Mutations in a minibinder against a Weeksellaceae DUF3575 domain-containing protein

The target was a DUF3575 domain-containing protein from Weeksellaceae.

Target sequence: MKKTFFTLLLSSTIFAQEKATDLKSIHINVIGIGASYEKALADNFTVLGNINYSTINFRGTNDSLDMDLTIKLGLEGRYYYNFDRRLSKGKSTLNNSGNYVGLKIDYYTDWLSTYEGIGKDDDFVKLVANYGIKRNFGKQFYYEFNTGLGLIVDSYHSYKYSDDGGVNWIYSDKKTELSFLPEVGFRVGYNF

Starting binder sequence: SREIREAKEILDSLADEIRRLLREFERRAASGESPGDVLFELVLLFQIYTASFIYLRRLERVQ

Backbone model:
Amino acid sequence: MKKTFFTLLLSSTIFAQEKATDLKSIHINVIGIGASYEKALADNFTVLGNINYSTINFRGTNDSLDMDLTIKLGLEGRYYYNFDRRLSKGKSTLNNSGNYVGLKIDYYTDWLSTYEGIGKDDDFVKLVANYGIKRNFGKQFYYEFNTGLGLIVDSYHSYKYSDDGGVNWIYSDKKTELSFLPEVGFRVGYNF
Amino acid sequence: SREIREAKEILDSLADEIRRLLREFERRAASGESPGDVLFELVLLFQIYTASFIYLRRLERVQ
Repeated sequence: MKKTFFTLLLSSTIFAQEKATDLKSIHINVIGIGASYEKALADNFTVLGNINYSTINFRGTNDSLDMDLTIKLGLEGRYYYNFDRRLSKGKSTLNNSGNYVGLKIDYYTDWLSTYEGIGKDDDFVKLVANYGIKRNFGKQFYYEFNTGLGLIVDSYHSYKYSDDGGVNWIYSDKKTELSFLPEVGFRVGYNF
Repeated sequence: SREIREAKEILDSLADEIRRLLREFERRAASGESPGDVLFELVLLFQIYTASFIYLRRLERVQ
């Protein structure tokens, strides 16, 4: 009985990784480039930090369209729900290949920003309930598709004119606006 | 303002194209055709839409 249990345990470790692993990667998005670090906290659960040089807006007229970029910082908790099922079917889980649900927070910085317009200094946060598909190809390459529902939290200052003749400007309250938008992404990356 | 009107026009145009691509995706799924290039275009247009929406919201804050 005990030898049978040890044999089964050893056999299960030979076929492929059963658990999430730590990954360092670079990637190309549909628009932009980035890097990430994914840390395994449990067998199916990870926390991922990323930095992306990403779109912040498109401005345009009927005659022209301008795209602005900035650095976006992200933090995501992921639950990979199908590692065991993939392994049982003989499918790879290498480099965290699987399907996940996640919660992500994105913060849009003004670092390396090409945008100089309205709201440049505003706090801009996006919360995403995320679903993703990650697949390895080759030894170290991966592709990833994600979709989700984003909640954009914009915070900005509203200014009021002083009643004392205009020589004193008074900063008014900080305003917060909420917006709901879908998120869809695709990327190809390389794991170090 | 002109900028707000133009930004709204861009968003409307993007939404129309996204709707067209979603119908084409559904048609290809029903007929068994490959959806690959339609899916890539959808990802691209959704990202442009999000960026354009953010810009419109910023323009509206100063009006």

All structures and effects on binding were predicted computationally rather than measured.

The first mutant was Tyr55Gln/Arg61Asn, in the binder's second helix. Tyr55 had rested against target Asn57 and Arg59, while Arg61 had formed salt bridges with target Asp122, Asp154 and Glu177 and touched Tyr156. Computed binding fell far below that of the starting design, which remained the baseline. The mutant could not be placed reliably on the target. Losing the positive charge beside an acidic cluster was a plausible cause, though neither mutation was tested alone.

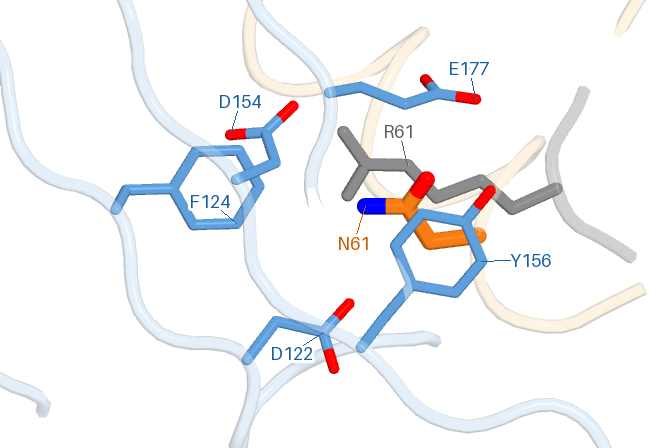
Arg61Asn, with the old side chain in gray, the new one in orange, and target Asp122, Phe124, Asp154, Tyr156 and Glu177 in blue. Here and below, any dashes link polar atoms that lie close in one sampled model; the text counts only contacts that most of the models share.

Glu6Phe/Arg61Gly replaced the same arginine along with Glu6, a first-helix residue that had touched target Thr61. This mutant was predicted to bind far worse. Its position on the target was also uncertain, and the shared loss of Arg61 pointed to the salt bridges without proving them responsible.

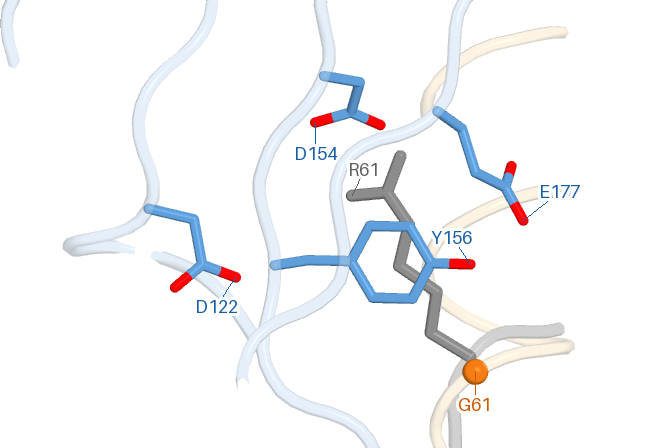
Arg61Gly with target Asp122, Asp154, Tyr156 and Glu177.

Leu39Phe enlarged a second-helix residue that had leaned on target Phe145. Computed binding was essentially unchanged, and the mutation was not kept. The new ring reached target Phe145 and Phe186, but binder Phe40 shifted from target Val30 to Phe186, and binder Val43 lost target Phe145. The gains and losses may have cancelled.

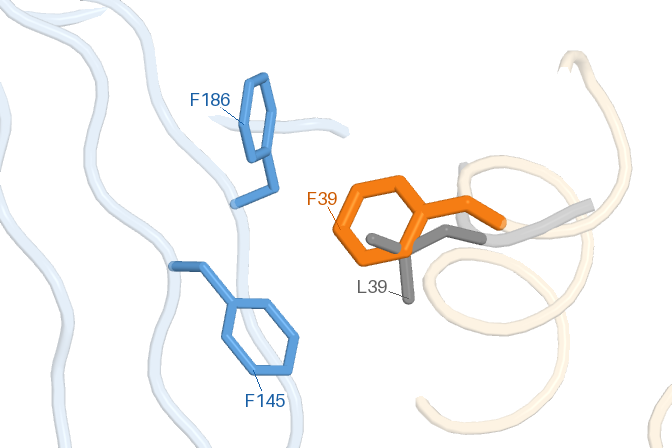
Leu39Phe with target Phe145 and Phe186.

Phe40Leu/Phe53His changed two rings on the second helix. Phe40 had contacted target Val30, and Phe53 had lain against target Ser179 and Leu181. Computed binding went up sharply, and this mutant became the baseline. Leu40 now sat against target Phe186, while His53 kept only the contact with Leu181. Leucine may have fitted the hydrophobic surface better, and histidine may have suited a partly polar edge, but their contributions were not separated.

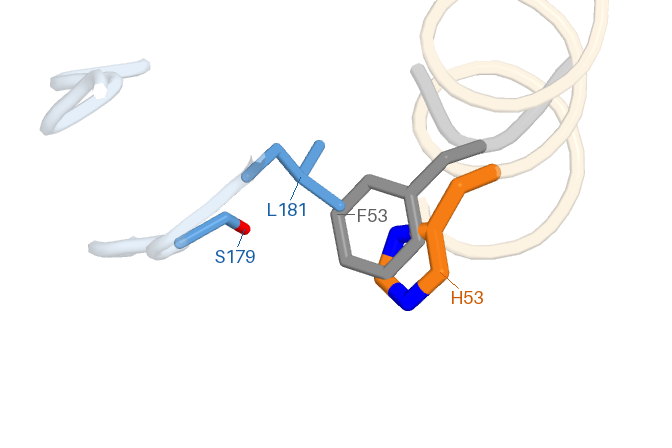
Phe53His with target Ser179 and Leu181.

Ala51Gly removed a methyl group where the second helix met target strand residues Asn57 and Phe58. The mutant was expected to be a stronger binder, and Gly51 joined Leu40 and His53 in the baseline. The glycine made a hydrogen bond from its backbone to that of target Phe58, while binder Tyr55 lost contact with target Asn57. Glycine usually destabilizes a helix, but here it probably let the backbones approach closely enough to repay that cost.

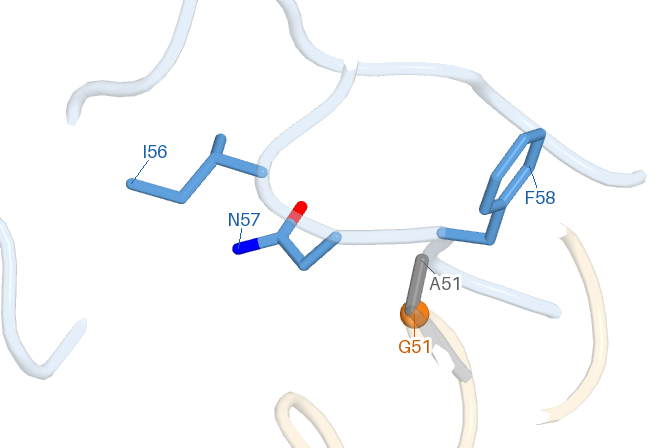
Ala51Gly with target Ile56, Asn57 and Phe58.

Ile10Phe/Thr50Met altered both helices. Ile10, on the first, had touched target Gly60, while Thr50 had rested on target Leu181 and hydrogen-bonded to the backbone of Pro182. Computed binding went down. Phe10 spread over target Gly60, Thr61 and Leu65, and Met50 touched Leu181 and Pro182 without the hydrogen bond. Binder Ser13 gained a hydrogen bond to target Asn62, but binder Arg57 lost one to the backbone of target Leu178. The lost backbone bonds may have outweighed the added contacts.

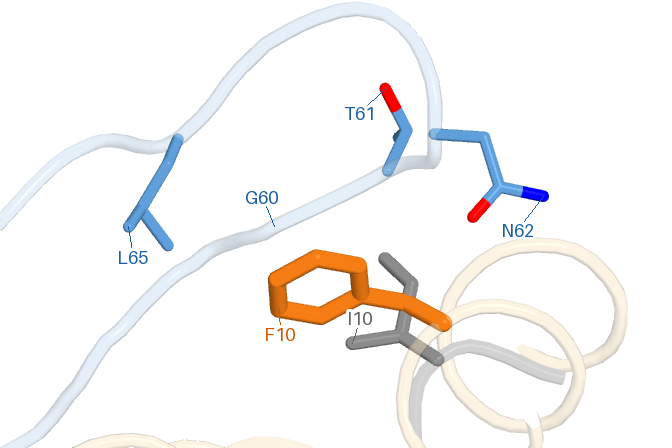
Ile10Phe with target Gly60, Thr61, Asn62 and Leu65.

Ile10Phe/Phe46Tyr paired the same first-helix mutation with a hydroxyl added to second-helix Phe46, which had covered target Pro182 and Val184. The mutant was predicted to bind about as well as the baseline and was set aside. Tyr46 kept the old contacts, and Phe10 again reached target Thr61 and Leu65. Binder Ile48 also gained Leu65, but binder Tyr55 lost target Phe58, possibly offsetting the extra packing.

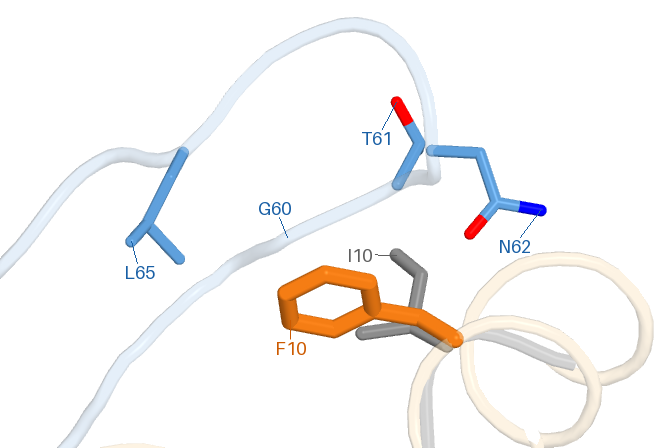
Ile10Phe beside target Gly60, Thr61, Asn62 and Leu65.

Ala30Arg put a charge at a first-helix position that had no persistent contact with the target. Computed binding held steady, and the baseline stood. The arginine found no lasting partner either, presumably because it lay too far from the interface.

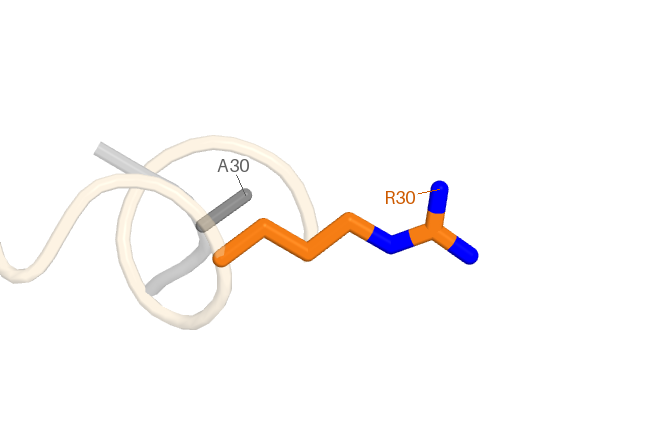
Ala30Arg, with no target residue near enough to draw.

Ile10Phe/Ala15Gly changed the isoleucine beside target Gly60 and a first-helix alanine that did not engage the target. There was no clear change in computed binding, and neither mutation was retained. Gly15 stayed off the interface, and the earlier gains at target Thr61 and Leu65 and loss at Phe58 recurred. Again, the wider reach of Phe10 appeared to bring no net benefit.

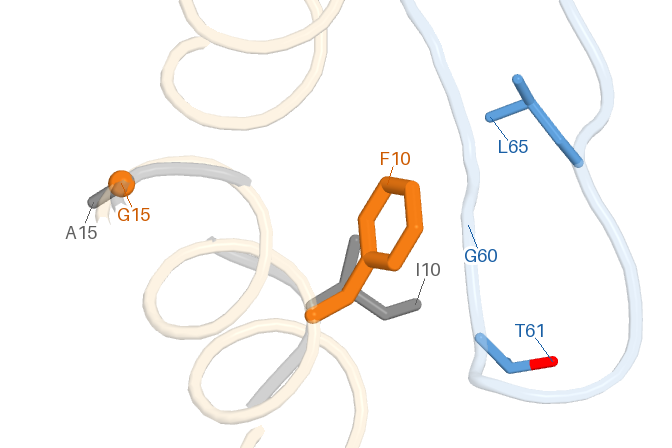
Ile10Phe/Ala15Gly with target Gly60, Thr61 and Leu65.

Phe46Tyr was then tested alone, at the ring lying over target Pro182 and Val184. It was expected to be about as strong a binder as the baseline, which stayed in place. Tyrosine touched the same residues, suggesting that the ring did the work and the hydroxyl was merely tolerated.

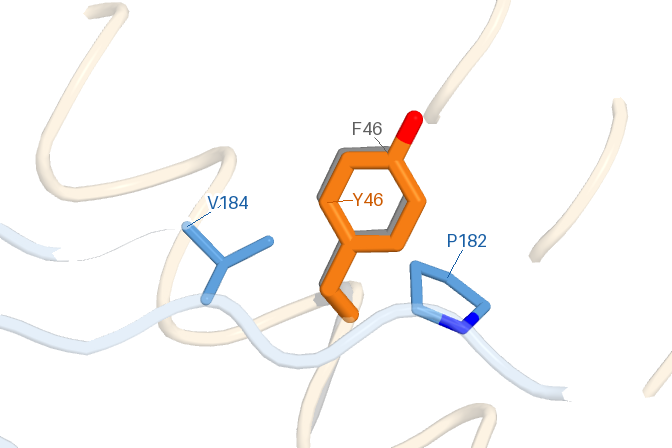
Phe46Tyr with target Pro182 and Val184.

Thr50Met, on its own, replaced the threonine that touched target Leu181 and bonded to the Pro182 backbone. The mutant was predicted to bind worse. Met50 reached target Ile152 and Leu181 but made no hydrogen bond, and binder Val43 lost target Phe145. A longer nonpolar side chain apparently could not substitute for the small hydroxyl-bearing one, which probably also explained the result for Ile10Phe/Thr50Met.

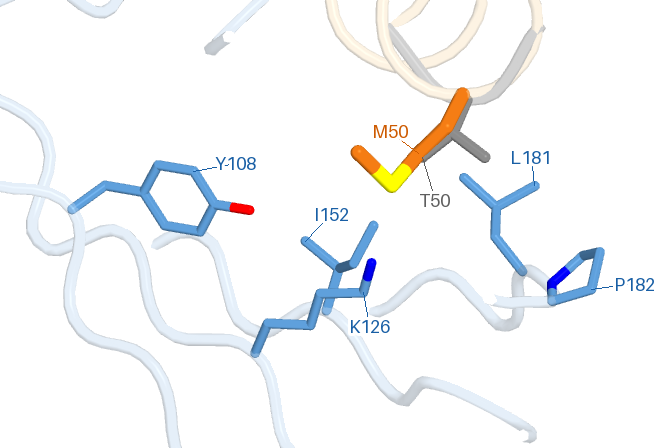
Thr50Met with target Tyr108, Lys126, Ile152, Leu181 and Pro182.

Arg58Met changed a residue late in the second helix. In the baseline, Arg58 had lain along target loop residues Ile118 and Gly119, hydrogen-bonded to the Gly119 backbone and formed salt bridges with Asp122 and Asp154. Computed binding dropped steeply. Met58 turned to target Ile56 and Tyr115, and binder Arg61 lost its salt bridge to target Glu177. The acidic cluster most likely needed the charge and hydrogen-bond donors that methionine lacked.

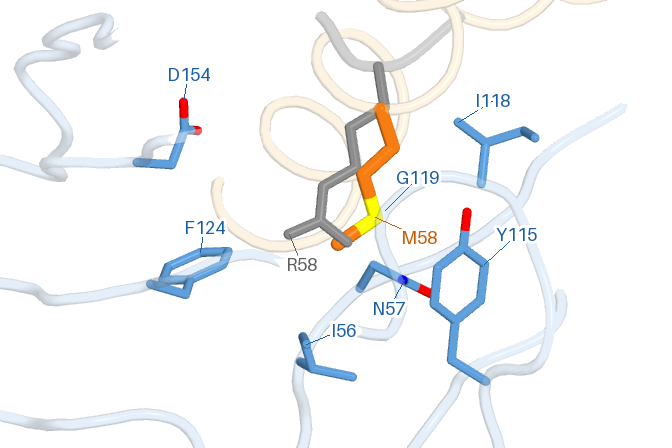
Arg58Met with target Ile56, Asn57, Tyr115, Ile118, Gly119, Phe124 and Asp154.

Phe46Tyr/Tyr49Phe added a hydroxyl to the ring over target Pro182 and Val184 and removed one from second-helix Tyr49, which had only grazed target Leu181. This mutant was expected to be a weaker binder. Both rings kept their contacts, which left the decline unexplained. Since Phe46Tyr alone had been neutral, Tyr49Phe or the combination was probably responsible.

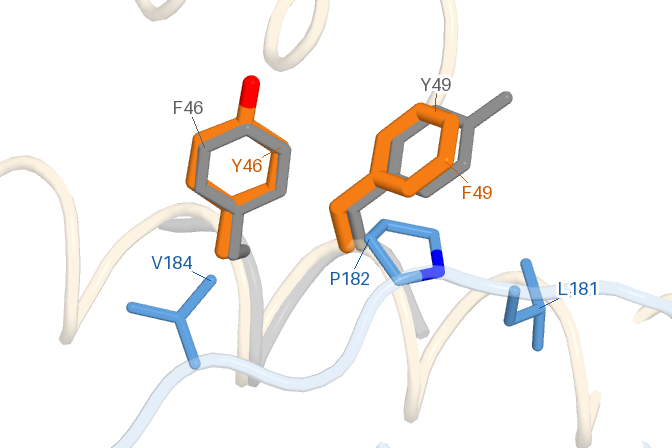
Phe46Tyr/Tyr49Phe with target Leu181, Pro182 and Val184.

Gly51Glu/Arg61Ile replaced the glycine bonded to the backbone of target Phe58 and the arginine paired with target Asp122, Asp154 and Glu177. Computed binding went down by a wide margin, and no dependable arrangement of the complex emerged. Glutamate may have crowded the target strand, and isoleucine could not form salt bridges, but the two effects could not be told apart.

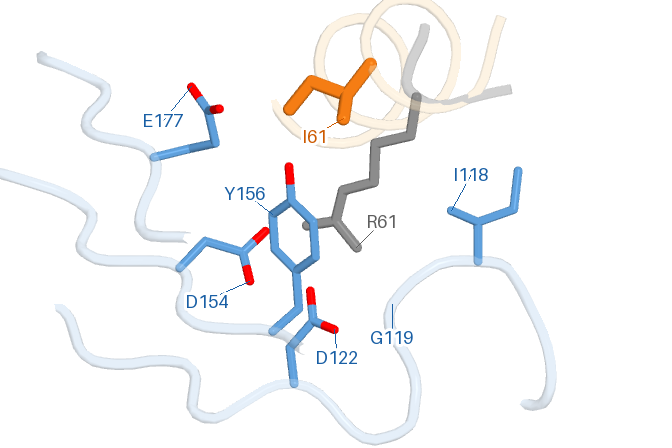
Arg61Ile with target Ile118, Gly119, Asp122, Asp154, Tyr156 and Glu177.

Arg57Lys shortened a second-helix side chain that had hydrogen-bonded to target Ser179 and the backbone of Leu178. Computed binding stayed level, and the arginine was kept. Lys57 only brushed target Glu177 and Ser179, so those hydrogen bonds may have contributed little, or the retained charge may have been enough.

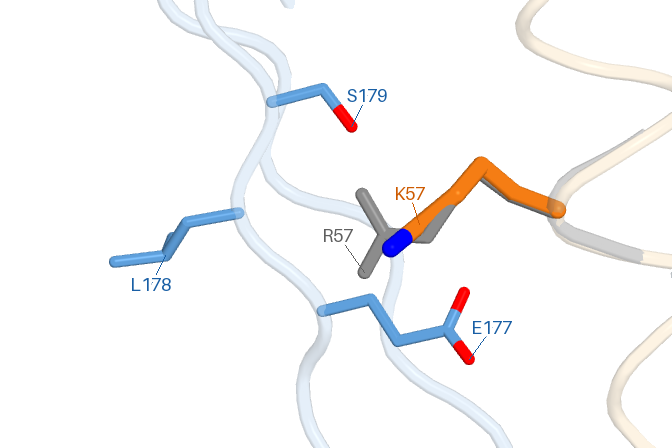
Arg57Lys with target Glu177, Leu178 and Ser179.

The best design was Phe40Leu/Ala51Gly/Phe53His. It had a confidently modelled interface and was predicted to bind far better than the starting design.

Final binder sequence: SREIREAKEILDSLADEIRRLLREFERRAASGESPGDVLLELVLLFQIYTGSHIYLRRLERVQ

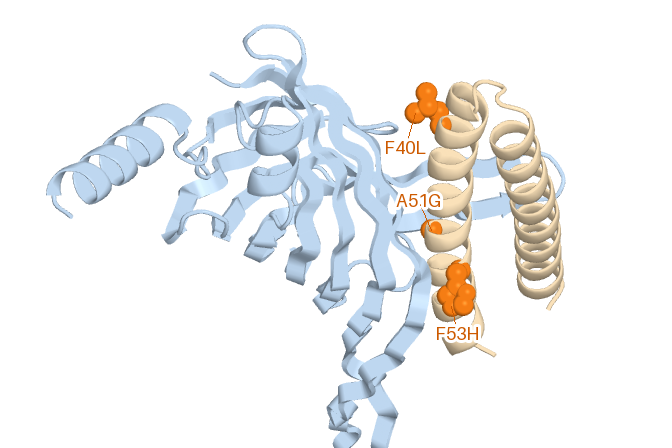
The final complex, with the target in pale blue, the binder in pale orange and Phe40Leu/Ala51Gly/Phe53His marked by orange spheres.

Overall, the predictions favored a second helix with hydrophobic residues at one end and positive charge at the other. Binder Leu39, Leu40, Val43, Leu44 and a ring at position 46 covered the nonpolar surface around target Val30, Phe145, Val184 and Phe186, with Leu40 favored as a pair with His53. In the middle, binder Gln47, Thr50 and Gly51 hydrogen-bonded to the target backbone, while Ile48 and Ile54 added nonpolar packing. Binder Arg58 and Arg61 met the target's acidic cluster of Asp122, Asp154 and Glu177, although only Arg58 was tested in isolation. The predictions argued against uncharged replacements for those arginines, methionine at position 50, residues larger than glycine at 51 and, less certainly, removing the Tyr49 hydroxyl. Extra bulk at binder positions 10, 30 and 39 brought no evident gain in computed binding.